Minibinder design against a Kocuria transcriptional regulator

Target sequence: MQSARQRFADSKPYEIVDQWEDLQGPTTGTITLPQRLCWAPYRTLDLSTIGGRRVLVREVMDNGTKEDQAHYLNGRIIQSVWNEMLLPPATRKRWATRFPDKLSRVGKHD

Starting binder, 70 residues: SKALKKLIKMFKKELDKFAEKYGEEGAEFFEDRFESMFDVIIDQNIPPEEYEKVYKAYKKKFQKYFKKAQ

Backbone model:
Amino acid sequence: MQSARQRFADSKPYEIVDQWEDLQGPTTGTITLPQRLCWAPYRTLDLSTIGGRRVLVREVMDNGTKEDQAHYLNGRIIQSVWNEMLLPPATRKRWATRFPDKLSRVGKHD
Amino acid sequence: SKALKKLIKMFKKELDKFAEKYGEEGAEFFEDRFESMFDVIIDQNIPPEEYEKVYKAYKKKFQKYFKKAQ
């Protein structure tokens, strides 16, 4: 019998963009996320702030399709917050495994 | 803060309800989604008077998934 966790997981996409270069999202300004990606009532995110970037990356990686990721995320934005954000462990592992040359798991930056 | 402690208490009460219905795996999923809520509160500097509004938005979304899981 399918578990509740498995049924909830079936309602979320299990996708990562095929290529790092597919990430064509903005690096400046603000982004307003649709409710399907960000459940908060305040969904307009300011990319000039680290908090806005962290929410953007977390919500789109965890809840978005390849198309959402390509549309909303940029590699520079992801890298700027990667070592300072929490992600579900499976999501962090999948992204780091897919793009090892782009993403670092160390506690300090070089 | 006292407002954040109240929010945590509300969350833990709902987590217990979810764990009773769906077991530890369901509670872990619920917890993961509410960790996102806490991160949004912190990262967006949500004022304490808005915590309940944010909590209700997340709870409503989980109730929708809760019905789907049944």

All structures and effects on binding described here are model predictions, not measurements.

Candidate 1. For this binder, F62R was predicted to hinder binding. F62, in helix 3, had only grazed target W39, and the variant could not be placed reliably on the target. A charged arginine may have been a poor substitute for a ring that supported the binder's own packing. The starting design was kept.

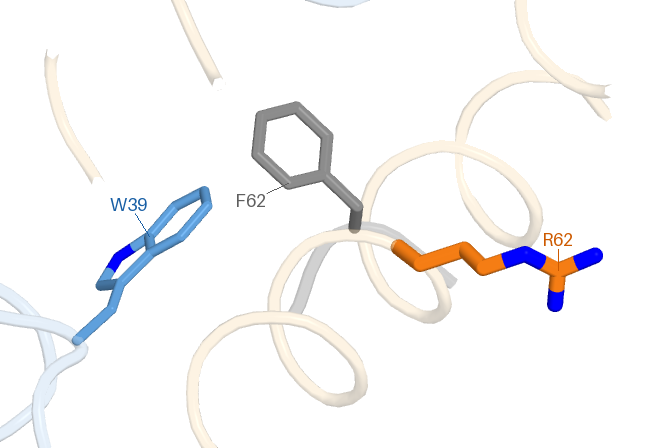
F62R overlaid on the earlier pose near target W39, with the old side chain gray, the new one orange and target residues blue. Each close-up shows one of several predicted models, with close polar atoms joined by dashes; a bond that most other predictions lack is treated as absent in the text.

Candidate 2. By the model's reckoning, F18N+K68T was a weaker binder than the starting design, and it was dropped. Neither F18 in helix 1 nor K68 in helix 3 had touched the target consistently, and the variant's placement was uncertain, so the contacts did not explain the loss.

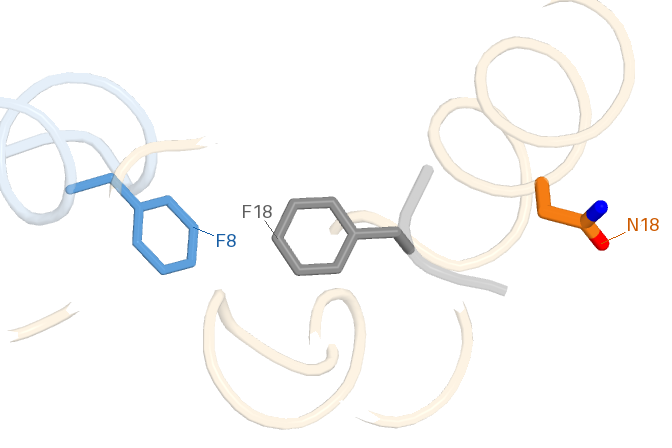
F18N overlaid on the earlier pose, with target F8.

Candidate 3. With F29A+D39Y, the binder was expected to bind less avidly. In helix 2, F29 had rested against target F8, and D39 had formed a salt bridge with target R58. The variant had no dependable pose and was discarded. Losing either the aromatic contact or the charge pair could have been responsible.

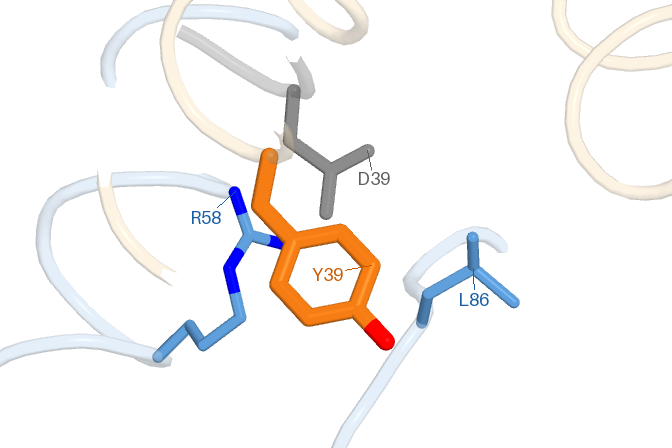
D39Y with target R58 and L86.

Candidate 4. For E35S+V40F, the predicted affinity improved. In helix 2, V40 had reached only target V55, whereas F40 also lay against target A40 and Y42. Position 35 made no consistent contact before or after. Elsewhere, the hydrogen bond from binder S36 to target E59 was lost. Fuller coverage of a nonpolar patch was a plausible source of the gain, though the mutations were not tested separately. Both were carried forward.

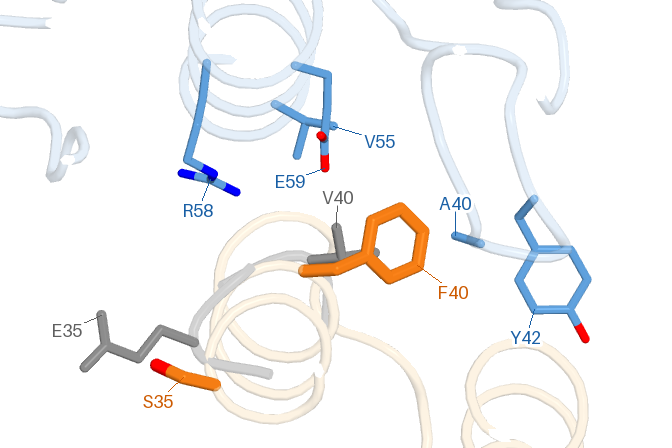
V40F and E35S with target A40, Y42, V55, R58 and E59.

Candidate 5. Q44V+K53G left predicted binding about unchanged and was not adopted. Q44, in helix 2, had hydrogen-bonded to the backbone of target G52 and leaned on target V55; K53, in helix 3, had hydrogen-bonded to target Y42. Their smaller replacements only brushed the target, suggesting that these hydrogen bonds were dispensable here.

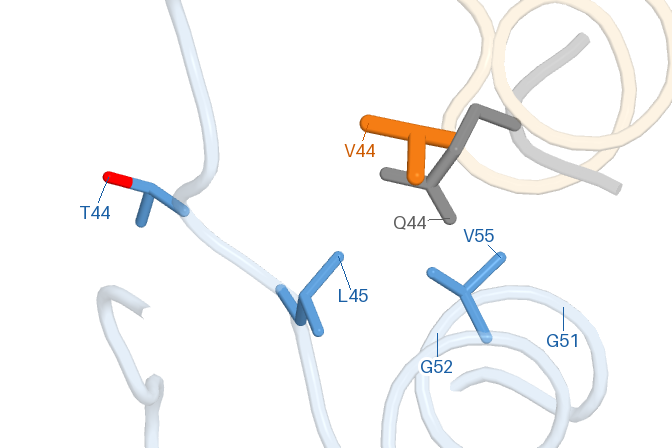
Q44V with target T44, L45, G51, G52 and V55.

Candidate 6. D43E likely bound far worse than the best design so far, according to the model, and was rejected. D43, in helix 2, had sat against target G51, R54 and V55, with salt bridges to target R54 and R58. The variant could not be positioned with confidence. Glutamate kept the charge but added a methylene, which suggested a site with little tolerance for extra length.

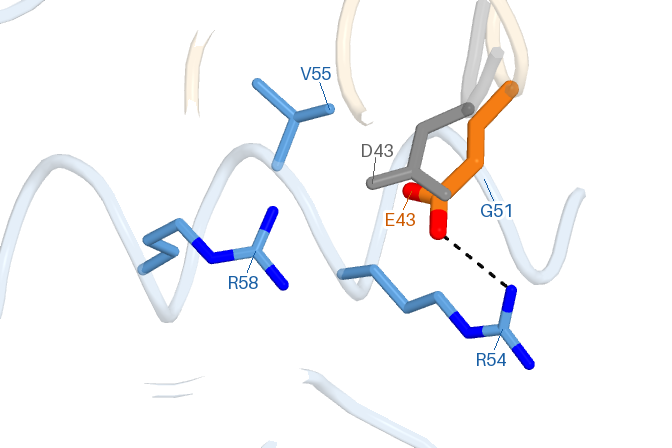
D43E with target G51, R54, V55 and R58.

Candidate 7. F29M+E50K was roughly binding-neutral in the prediction and was not kept. M29 covered target A4, R5 and F8 just as F29 had, so a flexible nonpolar chain could apparently stand in for the ring. In helix 3, K50 lost the hydrogen bond that E50 had made to target Y42 but still lay against it. New contacts from binder E25 to target A4 and R5 may have offset that loss.

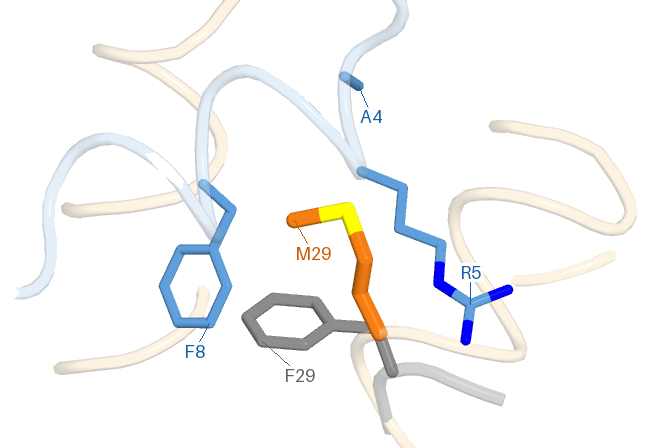
F29M with target A4, R5 and F8.

Candidate 8. The model rated E25D+R33K a stronger binder than the best design so far. In helix 2, E25 had touched target S3, whereas the shorter D25 formed a salt bridge with target R5. K33 gave up the contact R33 had with target F8, stayed against target W39 and added a hydrogen bond to target N63, while remaining near the like-charged target K12. Binder S36 also regained its hydrogen bond to target E59. These polar pairings probably helped, and both mutations were carried forward.

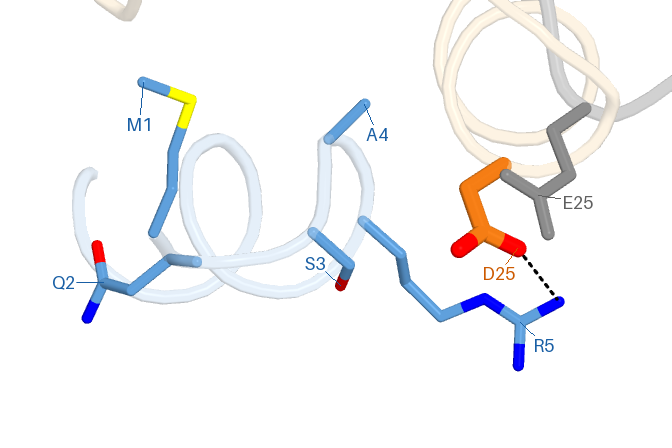
E25D with target M1, Q2, S3, A4 and R5.

Candidate 9. With D25W+E50I, the modelled binder held the target far less avidly, and the pair was dropped. The new side chains could not reproduce the salt bridge from D25 to target R5 or the hydrogen bond from E50 to target Y42. No reliable pose emerged, and the share of each mutation in the loss was unknown.

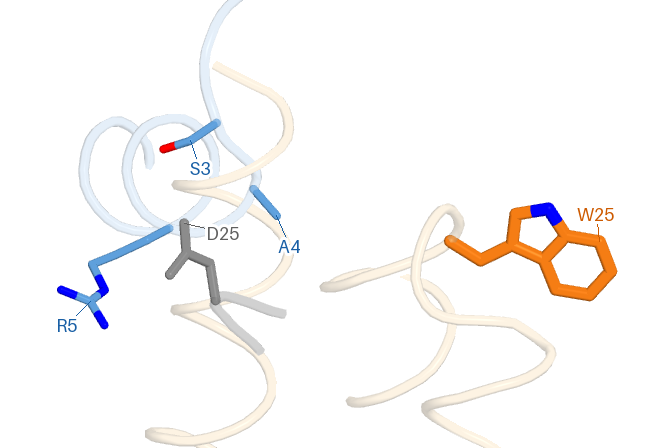
D25W overlaid on the earlier pose, with target S3, A4 and R5.

Candidate 10. For E28K, the computed affinity held about steady. E28, in helix 2, had formed a salt bridge with target R5, whereas K28 made no lasting contact. The charge reversal may have cost little because binder D25 already paired with the same arginine. E28 was retained.

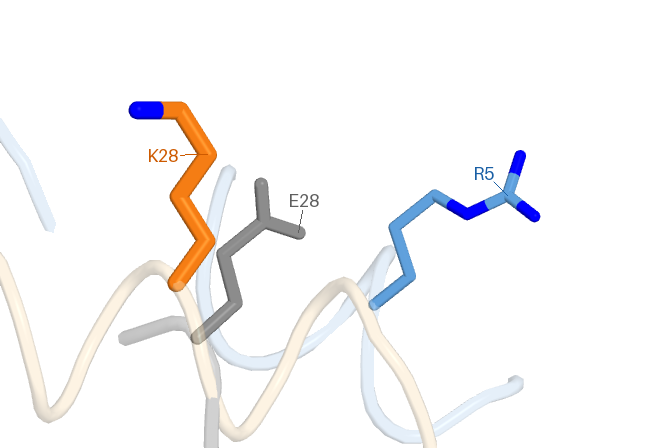
E28K with target R5.

Candidate 11. Predicted binding was severely impaired by D39Y+F40L, which was discarded. D39 had lain against target R58 and L86, and F40 against target A40, Y42 and V55; the variant's position was unresolved. Leucine offered less surface to the nonpolar patch, and tyrosine put a bulky neutral ring where an acid had faced an arginine. D39Y had now appeared in two weaker variants, but never alone.

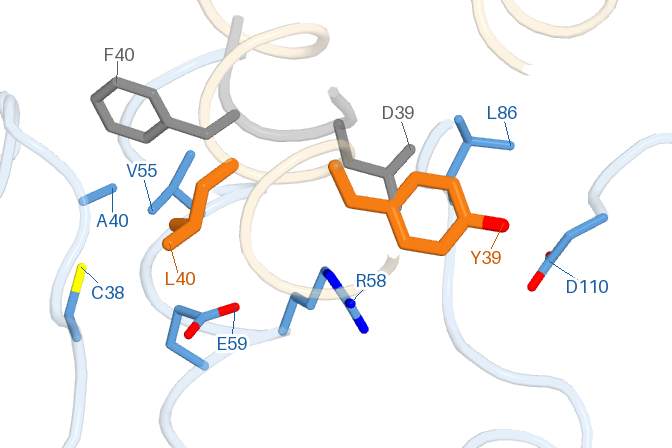
F40L and D39Y with target C38, A40, V55, R58, E59, L86 and D110.

Candidate 12. F29T+E50L was expected to bind far worse than the best design so far and was rejected. F29 had contacted target F8, and E50 had hydrogen-bonded to target Y42. The model found no convincing placement for the variant. Threonine may have been too small to cover target F8, or position 50 may have tolerated a branched nonpolar residue less well than it had lysine.

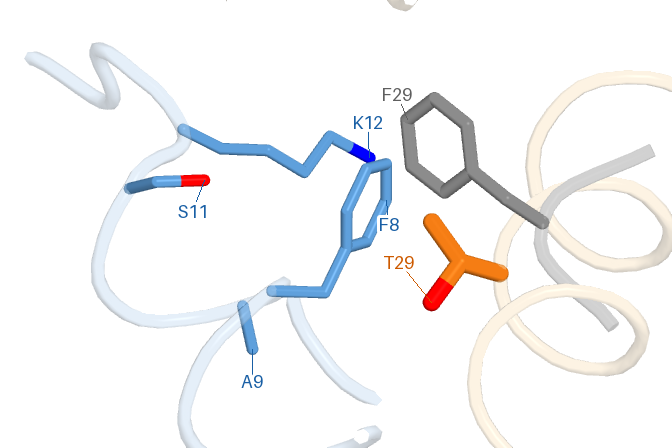
F29T with target F8, A9, S11 and K12.

Candidate 13. In the model, F29L+K33E hindered binding and was not adopted. L29 kept the contact with target F8 and added target A4 and R5. E33 turned the like-charge pairing with target K12 into a salt bridge, but lost the contacts with target W39 and N63. The binder also shifted, breaking the links from D25 to target R5 and from S36 to target E59. The new contacts apparently did not make up for those displaced.

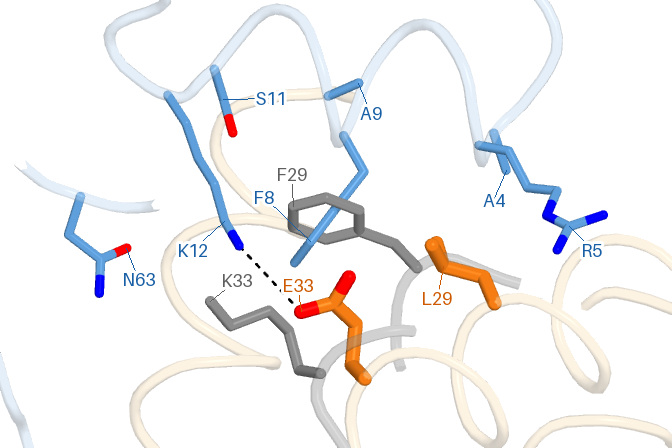
K33E and F29L with target A4, R5, F8, A9, S11, K12 and N63.

Candidate 14. D43N was predicted to be a stronger binder than the best design so far and was carried forward. N43 stayed against target G51 and R54, exchanging the salt bridges to target R54 and R58 for a hydrogen bond to target R54. Binder S35 gained a hydrogen bond to target R58. Taken with D43E, this suggested that a short polar side chain mattered more here than negative charge.

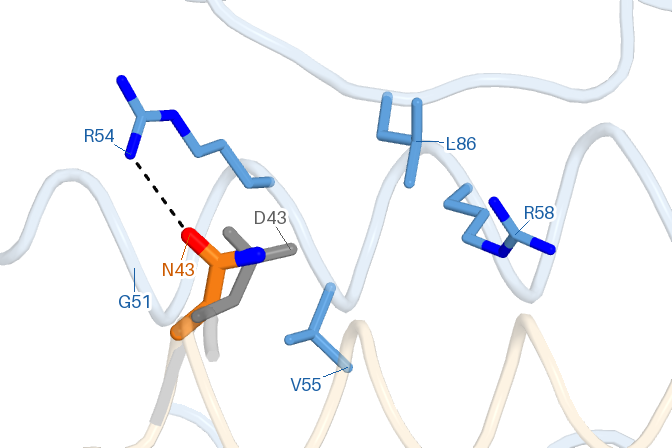
D43N with target G51, R54, V55, R58 and L86.

Candidate 15. With K33A, the binder was expected to bind much as before. A33 only skimmed target W39 and lost the hydrogen bond to target N63, while small contacts came and went elsewhere. The lysine's interactions therefore seemed inessential, although K33 was retained.

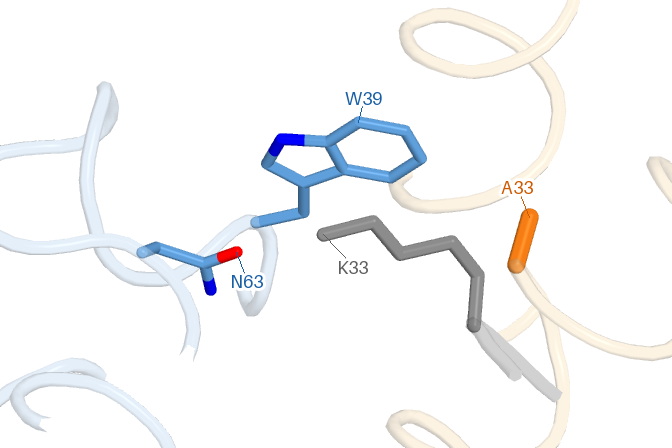
K33A with target W39 and N63.

Candidate 16. The predicted affinity stayed about level for S35D+A57V, which was not kept. D35 lost the serine's hydrogen bond to target R58 and formed no salt bridge in its place, despite the complementary charge. In helix 3, V57 met target P41 as A57 had, so its extra bulk reached no new partner.

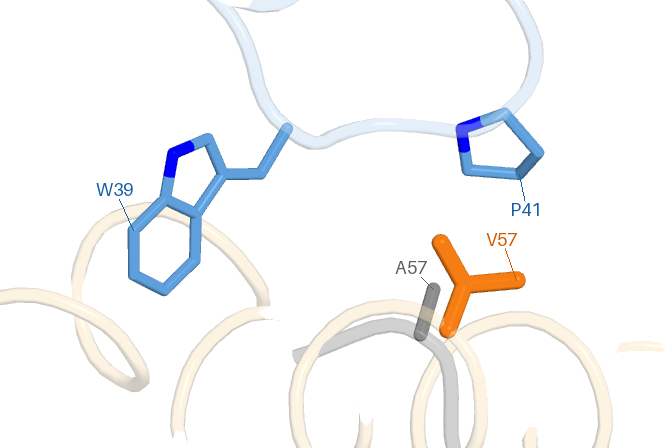
A57V with target W39 and P41.

Candidate 17. F29M+N43R greatly impaired modelled binding and was dropped. F29 had touched target F8 and W39, and N43 had hydrogen-bonded to target R54; the variant had no trustworthy pose. Because F29M had been tolerated in candidate 7, N43R was the likelier cause. It put a long, positive side chain beside target R54 and R58, at a site that had already disfavored extra length.

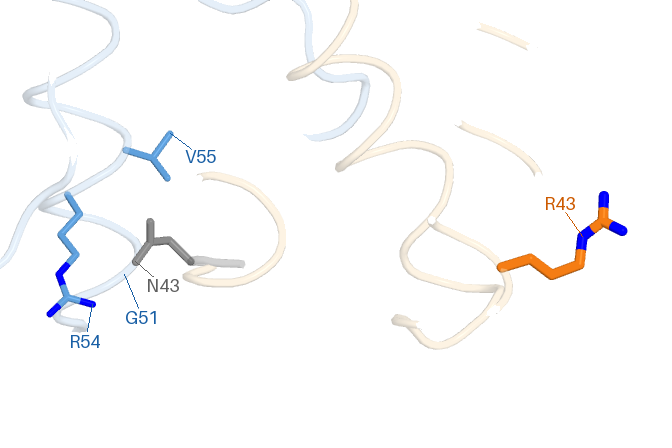
N43R overlaid on the earlier pose, with target G51, R54 and V55.

Candidate 18. By the prediction, G26A+V54F likely bound better than the best design so far. In helix 3, V54 had touched only target P41, whereas F54 spanned target A40, P41 and Y42. Binder F40 gave up target Y42 and gained target C38 and L45. A26, in helix 2, made only slight contact with target F8, though alanine generally favors a helix more than glycine does. Broader nonpolar coverage was a plausible explanation, but neither mutation was isolated. Both were kept.

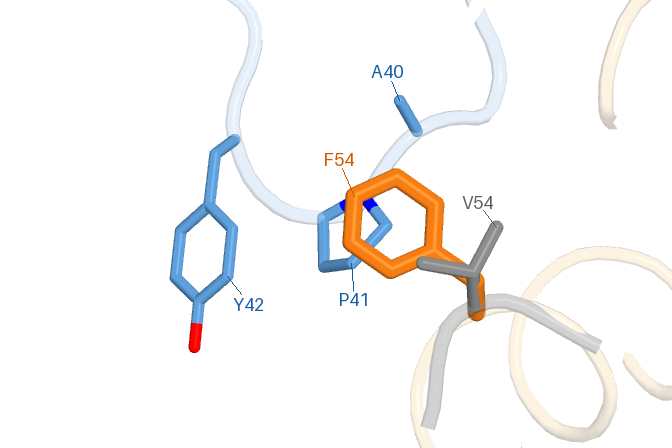
V54F with target A40, P41 and Y42.

Candidate 18 was the best design overall, carrying E25D+G26A+R33K+E35S+V40F+D43N+V54F. It was predicted to bind far better than the start, with a confidently modelled interface.

Final binder: SKALKKLIKMFKKELDKFAEKYGEDAAEFFEDKFSSMFDFIINQNIPPEEYEKFYKAYKKKFQKYFKKAQ

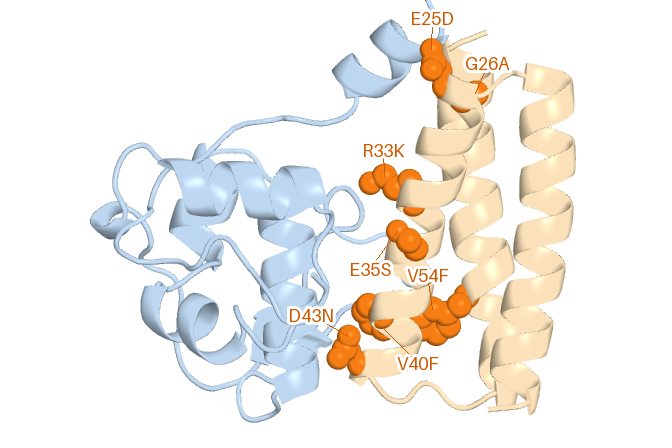
The final complex, with the target pale blue, the binder pale orange and the side chains that differ from the start as orange spheres.

Against this target, the predictions favored broad nonpolar coverage of the target loop from C38 to Y42, along with target L45 and V55. Phenylalanines at binder positions 40 and 54 supplied it, each having arrived in an improved pair, while binder Y58, K61, F62 and Y65 surrounded target W39. Target F8 suited a large nonpolar side chain at binder position 29, either phenylalanine or methionine.

Around those patches, the model preferred short polar residues facing the target's arginines: binder D25 at target R5, D39 and S35 at target R58, and above all N43 at target R54, the only single mutation that improved predicted binding. Binder S36 and E50 added hydrogen bonds to target E59 and Y42. Individual contacts at binder positions 28, 33, 35, 44 and 53 appeared less important.

The predictions argued against longer charged side chains at binder position 43 and arginine at 62. Small residues at 29, tyrosine at 39, tryptophan at 25, leucine at 40 and branched nonpolar residues at 50 also fared poorly, though only in pairs. Adding a salt bridge was not in itself enough to improve predicted binding.